# Designing a nanobody against a TfoX N-terminal domain-containing protein

The target was a TfoX N-terminal domain-containing protein from Tersicoccus.

Target sequence: MGSGAELFERIAGDVATGPGVTRGRMFHAPDLRVHGKVFAFVGRDGRLIVKLPPERVQQVLAEGEGDLVELGGRRMREWVGLCGAASGDGAPDGAAAEGPGAGTGVERRWRAAVDDACAYVRRLHEP

Starting nanobody, numbered sequentially along the chain: QVQLQESGGGLVQAGGSLTLSCAVSGLISDVIATGWFRQAPGKEREFVAAIDYIYLRTYYTDSVKGRFTISRDNAKNTVFLQMNSLKPEDTAVYYCAALDIDTDGDVGDESAYDYWGQGTQVTVSS

This is the structural model for those sequences.
């Protein structure tokens, strides 16, 4: 429905072909898992939420590339939210791709973050 | 690593009200939902209500809709179940449970919950 969810679906279709990667559901919303562990999903506000090492989360926050994730009032140390195509709203002004090159930049950042998160979570659960 | 402590159970007359509390503590950073289940004597444990922390939705089994309300106090990490218009059929041990982000399953599925409290008895007299 939102452009963030659509972008995630495109990325997930490509990433789910990787070894051990599967698509799951979290409260009826899609997520990505590697060896059964969630590494990426789209939050309520349309941000991409990915699991990264805490020091990488801190780097992303310090560089202004992402935002703190809080669930239930608690700061998530291994999760960071990336703004993207859904930062605009619920009111599509016929602007479903109005951004000149913005979709390219956002998509590149999301794909890189998803790849990094997949690699991180895969390493955490390596047999 | 996650501890849940129920409170607020007791004996109440039919038509009455009762509020259950579930204090959630420990390593709760991966907990993304809290639910209530109940088990009446001789029956399987059944889903009652849940609240998720990602999409901020509430979920109820049909027999309690309109009578029970689940809510959460983020500052205290406490989830409440307000039970109104209680019936003898609501008599059960009520369990609080927590759902982890990596769980594969629905919020209404008992098997999806990794952490459980010890339960609190609710008895509704006719």
């Amino acid at each position: 429905m939102g452009s963030g969810a659509e972008l995630f679906e495109r990325i997930a279709g490509d990433v789910a072909t990787g070894p051990g990667v599967t698509r799951g559901r979290m409260f009826h919303a899609p997520d990505l898992r590697v060896h059964g562990k969630v590494f990426a999903f789209v939050g309520r506000d349309g941000r991409l939420i990915v699991k990264l090492p805490p020091e990488r989360v801190q780097q992303v926050l310090a560089e202004g590339e992402g935002d703190l994730v809080e669930l239930g009032g608690r700061r998530m140390r291994e999760w960071v939210g990336l703004c993207g195509a859904a930062s605009g709203d619920g009111a599509p002004d016929g602007a479903a791709a109005e951004g000149p090159g913005a979709g390219t930049g956002v998509e590149r950042r999301w794909r890189a973050a998803v790849d990094d998160a997949c690699a991180y979570v895969r390493r955490l659960h390596e047999p | 690593q996650v501890q849940l402590q129920e409170s607020g159970g007791g004996l109440v007359q039919a038509g009455g009200s009762l509020t259950l509390s579930c204090a959630v503590s420990g390593l709760i950073s991966d907990v993304i939902a809290t639910g209530w289940f109940r088990q009446a004597p001789g029956k399987e444990r059944e889903f009652v209500a849940a609240i998720d922390y990602i999409y901020l939705r509430t979920y109820y089994t049909d027999s309690v809709k309109g009578r029970f309300t689940i809510s959460r106090d983020n500052a205290k990490n406490t989830v409440f179940l307000q039970m109104n218009s209680l019936k003898p059929e609501d008599t059960a041990v009520y369990y609080c449970a927590a759902l982890d982000i990596d769980t594969d399953g629905d919020v209404g599925d008992e098997s999806a919950y990794d952490y459980w409290g010890q339960g609190t008895q609710v008895t509704v007299s006719s």

All structures and outcomes here were predicted by computation and scored at the binding interface, with nothing measured.

Trial 1. Changing aspartate 30 to glutamate in the binder's CDR1 gave a design that scored above the starting nanobody. Asp30 had only grazed the target's Met76 and Trp79, whereas Glu30 formed a salt bridge with the target's Lys51. The extra methylene probably brought the same negative charge within reach of the lysine. This design became the reference, the running best on which further edits were made.

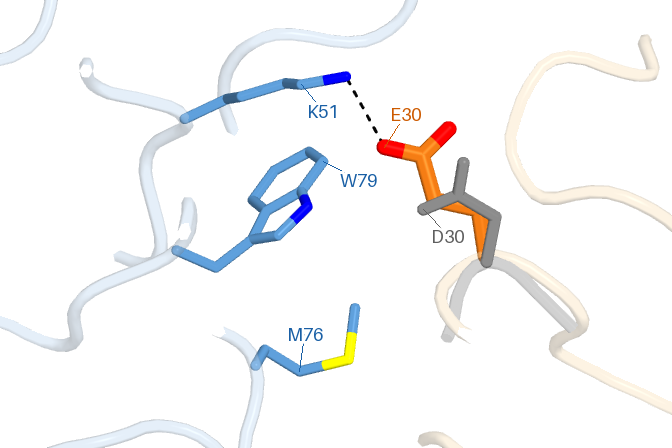
Binder aspartate 30 to glutamate near target Lys51, Met76 and Trp79, with the old side chain gray, the new one orange and target residues blue. The close-ups each come from a single predicted structure, whose polar contacts are dashed; the text counts only contacts that most of the models share.

Trial 2. The edits were aspartate 52 to isoleucine and isoleucine 54 to aspartate in CDR2, with aspartate 106 to glutamate in CDR3. The variant scored below the reference and was set aside. Ile54 had packed against the target's Met26, Phe27, Phe41 and Leu71, but Asp54 merely brushed Leu71. Ile52 still lay against target Phe27, while binder Ala33 and Tyr55 lost that ring, and Glu106 made no lasting contact. A charge facing a hydrophobic patch was a likely cost, although it was not tested alone.

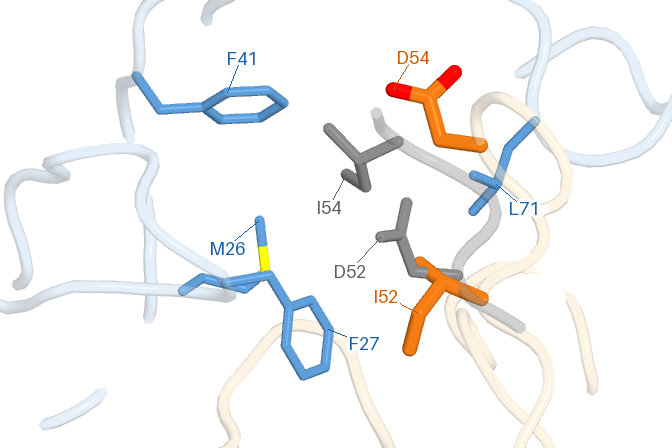
Binder isoleucine 54 to aspartate and aspartate 52 to isoleucine, with target Met26, Phe27, Phe41 and Leu71.

Trial 3. Isoleucine 32 to phenylalanine in CDR1 was combined with tyrosine 53 to leucine and tyrosine 55 to leucine in CDR2. The result scored far below the reference, and its position on the target could not be predicted reliably. In the reference, Ile32 touched target Met26 and Phe27, and Tyr53 rested on target Gly72. Tyr55 lay against the target's Phe27, Ala29, Gly43 and Arg44 and hydrogen-bonded to the backbone of Val42. Leucine offers neither a broad ring nor a hydroxyl, which may explain part of the drop.

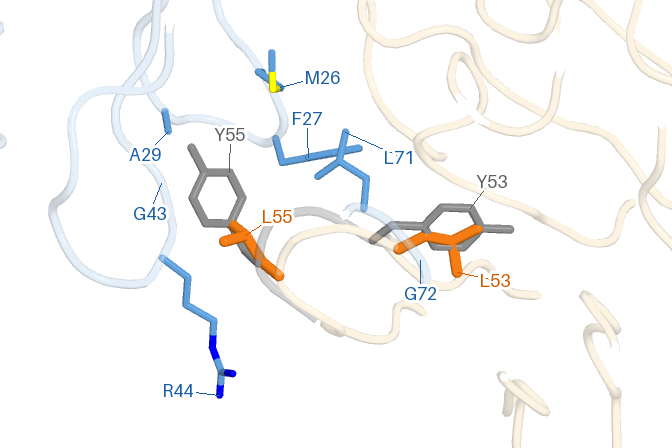
Binder tyrosine 55 to leucine and tyrosine 53 to leucine, superposed, with target Met26, Phe27, Ala29, Gly43, Arg44, Leu71 and Gly72.

Trial 4. With isoleucine 54 to methionine, tyrosine 55 to isoleucine and aspartate 102 to glutamine, the binder scored far below the reference. The modelled complex was too uncertain to show new contacts. Besides altering the central CDR2 pair, the edits lengthened residue 102 in CDR3, which had packed against target Lys37 and made backbone hydrogen bonds with target Arg33 and Val38. Either site could have been responsible.

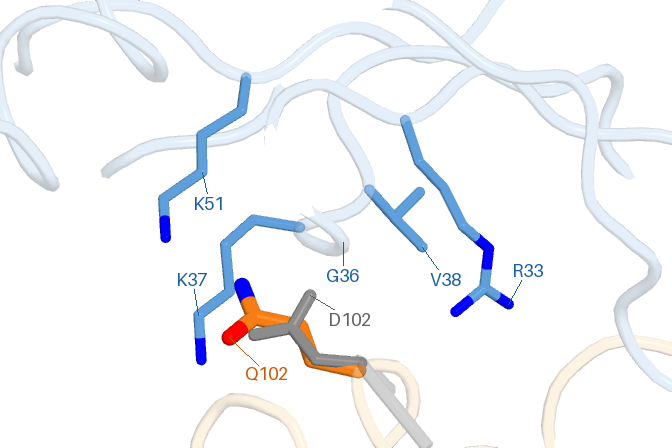
Binder aspartate 102 to glutamine, superposed, with target Arg33, Gly36, Lys37, Val38 and Lys51.

Trial 5. Two CDR2 edits, tyrosine 55 to aspartate and tyrosine 59 to threonine, together scored far below the reference. Asp55 kept only the contact with target Arg44, giving up the tyrosine's other packing and its hydrogen bond. Binder Ile32 and Ile54 also came away from target Phe27, though Ala50 gained contact with it. Position 59 was marginal before and after, so the lost ring at 55 seemed the likelier cause.

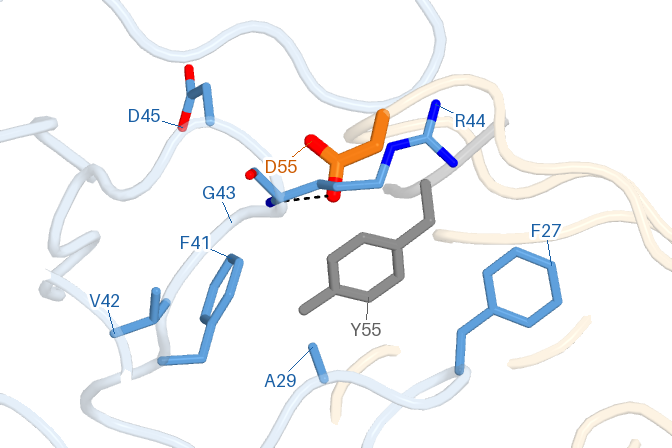
Binder tyrosine 55 to aspartate, with target Phe27, Ala29, Phe41, Val42, Gly43, Arg44 and Asp45.

Trial 6. Leucine 56 to isoleucine in CDR2, paired with aspartate 106 to proline in CDR3, scored far below the reference. Ile56 scarcely reached the target's Arg44, on which Leu56 had rested, and Pro106 lost the aspartate's faint contact with target His28. Target Phe27 also changed partners, leaving binder Ile32, Ile54 and Tyr55 for Tyr59 and Leu99. Both new residues restrict the backbone, so either might have reshaped a loop.

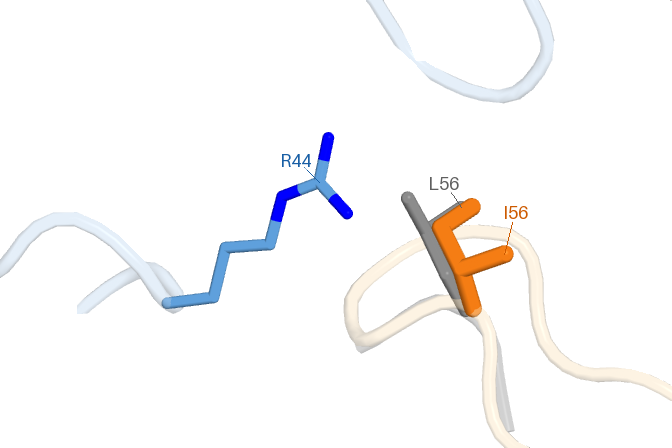
Binder leucine 56 to isoleucine beside target Arg44.

Trial 7. A single edit, leucine 56 to tyrosine, scored about level with the reference. Tyr56 packed against the target's Arg44 as the leucine had. The position apparently had room for a ring but gained nothing from it, and Leu56 was retained.

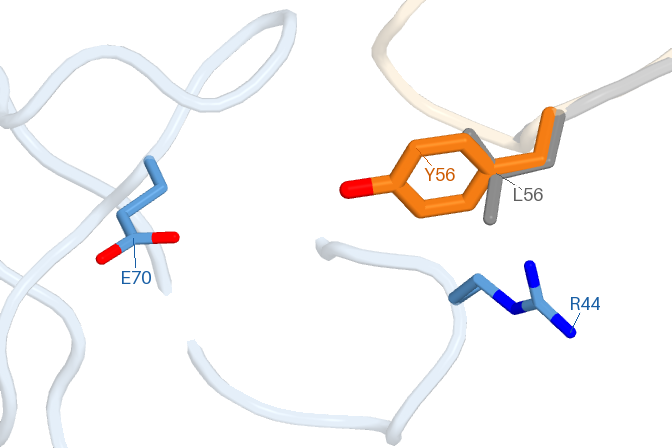
Binder leucine 56 to tyrosine, with target Arg44 and Glu70.

Trial 8. This variant carried glutamate 30 to aspartate, leucine 56 to glutamate and, in CDR3, isoleucine 101 to leucine. It scored far below the reference. Asp30 lost the salt bridge to target Lys51, while Glu56 gained one to target Arg44. Leu101 kept the isoleucine's contacts with target Met26, Val38 and Trp79. Undoing the first trial's edit probably contributed, and the new ion pair did not rescue the combination.

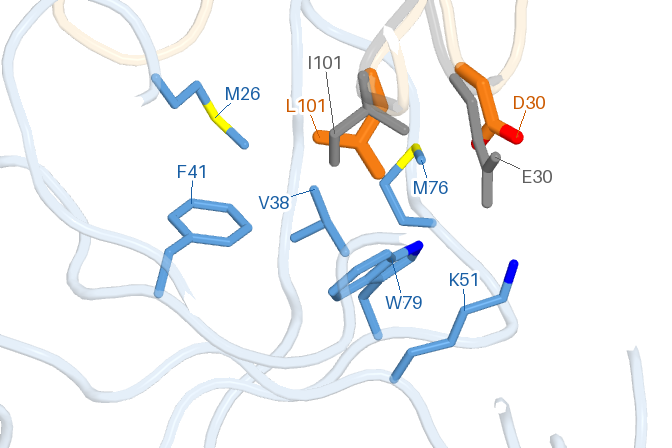
Binder isoleucine 101 to leucine and glutamate 30 to aspartate, with target Met26, Val38, Phe41, Lys51, Met76 and Trp79.

Trial 9. Aspartate 52 to glycine, isoleucine 54 to valine and, in CDR3, aspartate 104 to serine gave a design that scored far below the reference. No dependable binding arrangement emerged. Asp52 and Ile54 had both packed against the target's Phe27, whereas Asp104 had only skimmed target Arg25 and Arg33. Shrinking both CDR2 side chains plausibly left the hydrophobic patch poorly covered, and glycine may have loosened the loop.

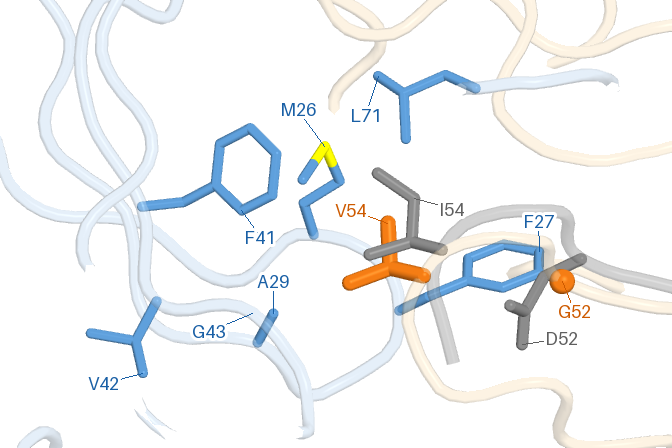
Binder isoleucine 54 to valine and aspartate 52 to glycine, with target Met26, Phe27, Ala29, Phe41, Val42, Gly43 and Leu71.

Trial 10. The edits were glutamate 30 to aspartate, tyrosine 59 to threonine and aspartate 102 to arginine. Together they scored far below the reference, with the binder's placement left uncertain. Position 30 returned to the side chain that had fallen short of target Lys51. Position 102 took a long, positive side chain where aspartate had sat beside target Arg33 and Lys37, so crowding or repulsion may have added to the loss.

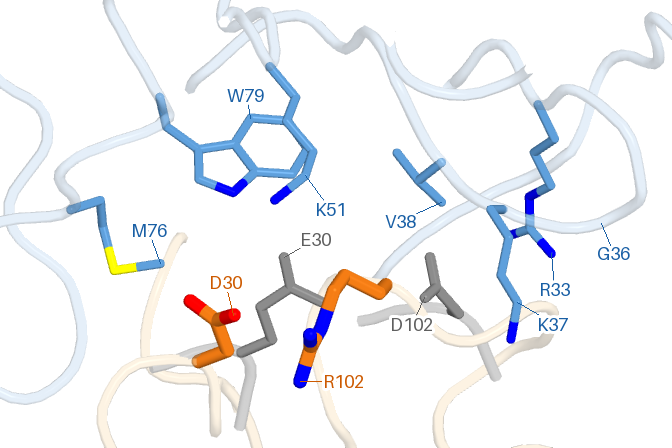
Binder aspartate 102 to arginine and glutamate 30 to aspartate, with target Arg33, Gly36, Lys37, Val38, Lys51, Met76 and Trp79.

Trial 11. Serine 29 to proline in CDR1, together with leucine 99 to arginine in CDR3, scored above the reference. Ser29 had lightly touched target Leu71 and Met76, and Pro29 lightly touched Arg74 instead. Arg99 just reached target Phe27, where Leu99 had made no consistent contact. Elsewhere, binder Glu30 now packed against target Met76 and Trp79, while Ile32 left target Met26. Proline may have stiffened CDR1 in a useful shape, but neither edit could be credited separately. Both were carried into the new reference.

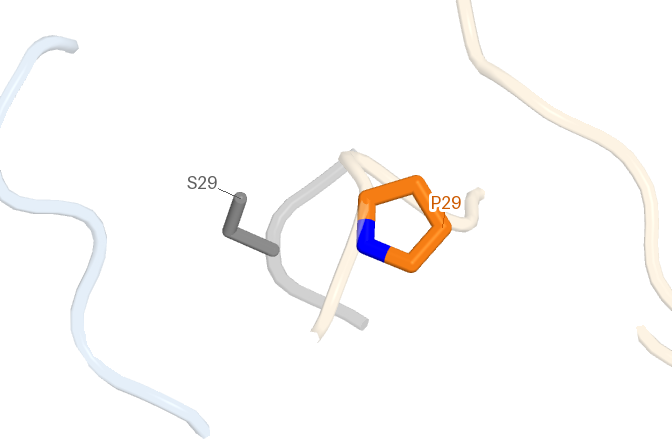
Binder serine 29 to proline, superposed, with no target residue close enough to be drawn.

Trial 12. Proline 29 to aspartate and valine 31 to isoleucine in CDR1, with aspartate 104 to serine, scored roughly even with the reference. Asp29 formed salt bridges with target Arg74 and Arg77, and Ser104 hydrogen-bonded to target Arg33. Ile31, like the valine, only brushed target Leu71, and binder Glu30 lost its packing on target Met76. The new polar contacts may have done little more than repay the cost of displacing water. The reference was kept.

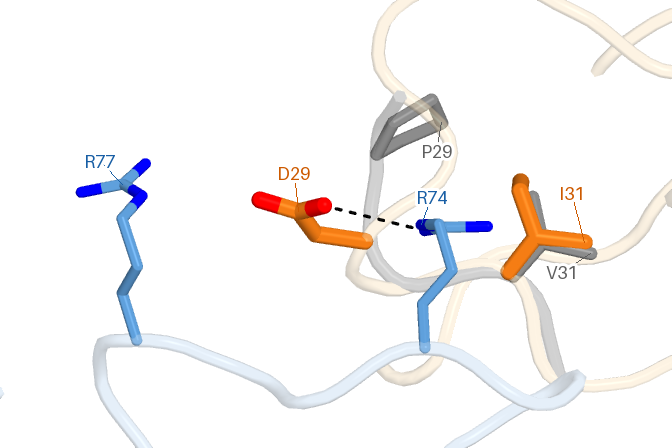
Binder proline 29 to aspartate and valine 31 to isoleucine, superposed, with target Arg74 and Arg77.

Trial 13. On its own, arginine 99 to glutamate scored far below the reference. Glu99 packed against the target's Phe27, which Arg99 had only grazed, but binder Ile32, Ile54 and Tyr55 all lost their contact with that ring. A negative charge here appeared to disrupt the packing around Phe27 in a way that neither leucine nor arginine had.

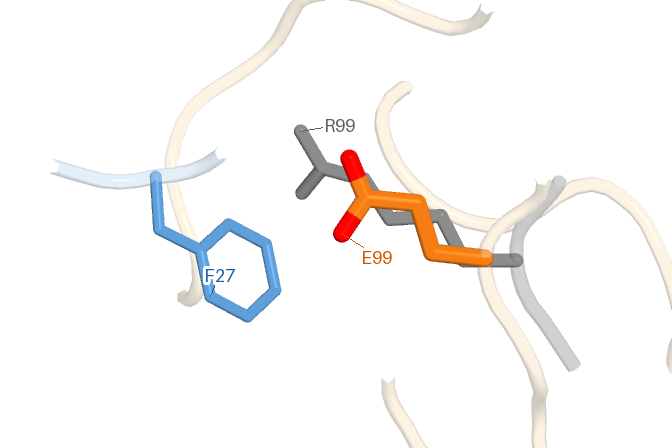
Binder arginine 99 to glutamate beside target Phe27.

Trial 14. Proline 29 to lysine scored about the same as the reference. Lys29 made only glancing contact with target Arg74, Met76 and Glu78. Binder Ile28 gained a backbone hydrogen bond to target Arg74, while Glu30 lost its packing on target Met76. Position 29 therefore seemed tolerant, and the rigidity of proline was apparently not essential. Pro29 stayed.

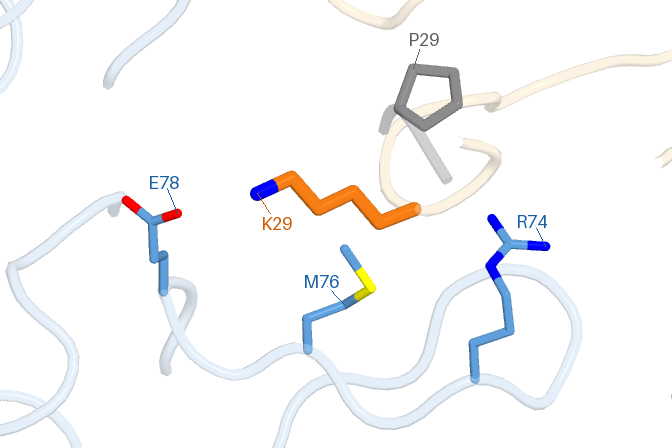
Binder proline 29 to lysine, with target Arg74, Met76 and Glu78.

Trial 15. Isoleucine 28 to lysine in CDR1 came with tyrosine 53 to proline and tyrosine 55 to serine. The variant scored far below the reference and yielded no trustworthy model of the complex. Ile28 had packed against target Arg74, which a lysine might repel, and proline could have distorted CDR2 beside target Gly72. Serine kept a hydroxyl at 55 but lacked the ring that had stretched from target Met26 and Phe27 to Arg44.

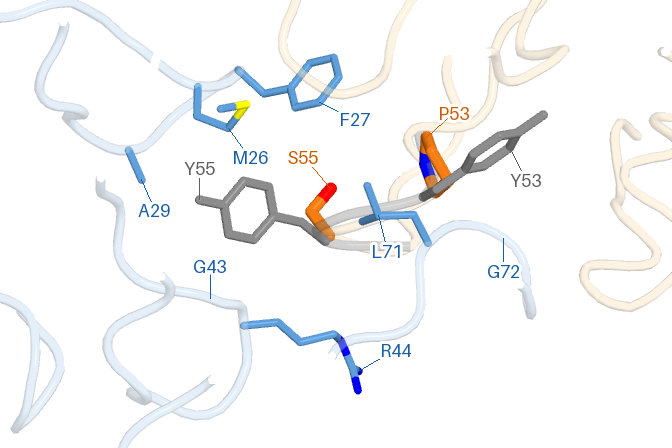
Binder tyrosine 55 to serine and tyrosine 53 to proline, superposed, with target Met26, Phe27, Ala29, Gly43, Arg44, Leu71 and Gly72.

Trial 16. The edits were arginine 57 to asparagine in CDR2, with aspartate 102 to asparagine and threonine 103 to asparagine in CDR3. This design scored above the reference and replaced it. Asn102 preserved the aspartate's contacts with target Arg33, Lys37 and Val38, suggesting that shape mattered more there than negative charge. Asn103 stayed at the fringe of target Arg33, and Asn57 touched target His28 more lightly than Arg57 had. Binder Arg99 packed against target Phe27, while framework Arg72 lost contact with target Gly72. These shifts did not clearly explain the gain.

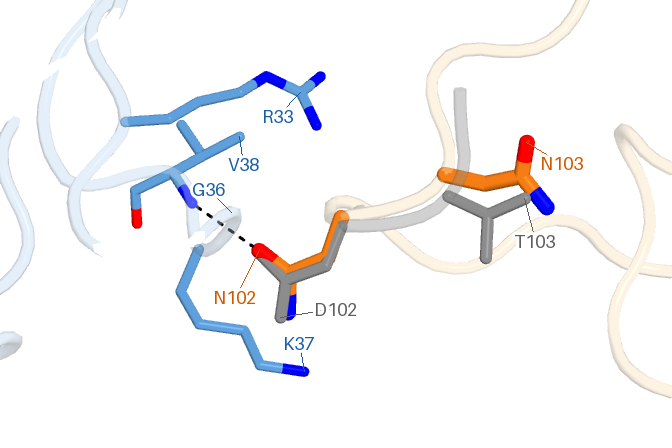
Binder aspartate 102 to asparagine and threonine 103 to asparagine, with target Arg33, Gly36, Lys37 and Val38.

The design from trial 16 was the best overall. It scored far above the starting nanobody and had a confidently predicted interface. It carried Pro29, Glu30, Asn57, Arg99, Asn102 and Asn103, from trials 1, 11 and 16.

Final sequence: QVQLQESGGGLVQAGGSLTLSCAVSGLIPEVIATGWFRQAPGKEREFVAAIDYIYLNTYYTDSVKGRFTISRDNAKNTVFLQMNSLKPEDTAVYYCAARDINNDGDVGDESAYDYWGQGTQVTVSS

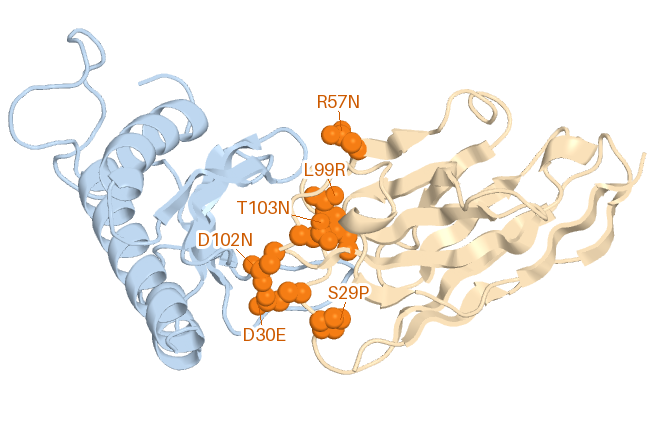
The whole final complex, with the target pale blue, the binder pale orange and side chains that differ from the start as orange spheres.

The predictions favored, above all, a binder that enclosed the target's Phe27 and covered the nearby Met26 and Phe41. Binder Ile32, Ala33, Asp52, Ile54, Tyr55 and Arg99 surrounded the Phe27 ring, while Ile101 lay against target Met26, Phe41 and Trp79. Position 54 appeared to need a sizeable branched hydrophobic side chain, and position 55 an aromatic ring able to hydrogen-bond to the target's Val42 backbone. Every variant that replaced either scored below its reference, though each also carried other edits.

Around this core, the predictions favored glutamate at binder position 30, long enough to reach target Lys51, and this was the only gain traced to a single edit. Position 102 suited a short polar residue, aspartate or asparagine, next to target Arg33, Lys37 and Val38. Position 56 accepted leucine or tyrosine against target Arg44, and position 29 tolerated varied side chains.

The clearest thing to avoid was glutamate at binder position 99. Grouped edits also cautioned against a smaller or acidic residue at 54 or 55, a longer one at 102, and anything that drew Ile32, Ile54 and Tyr55 away from target Phe27. Variants with added salt bridges to target Arg44, Arg74 or Arg77 showed no predicted advantage.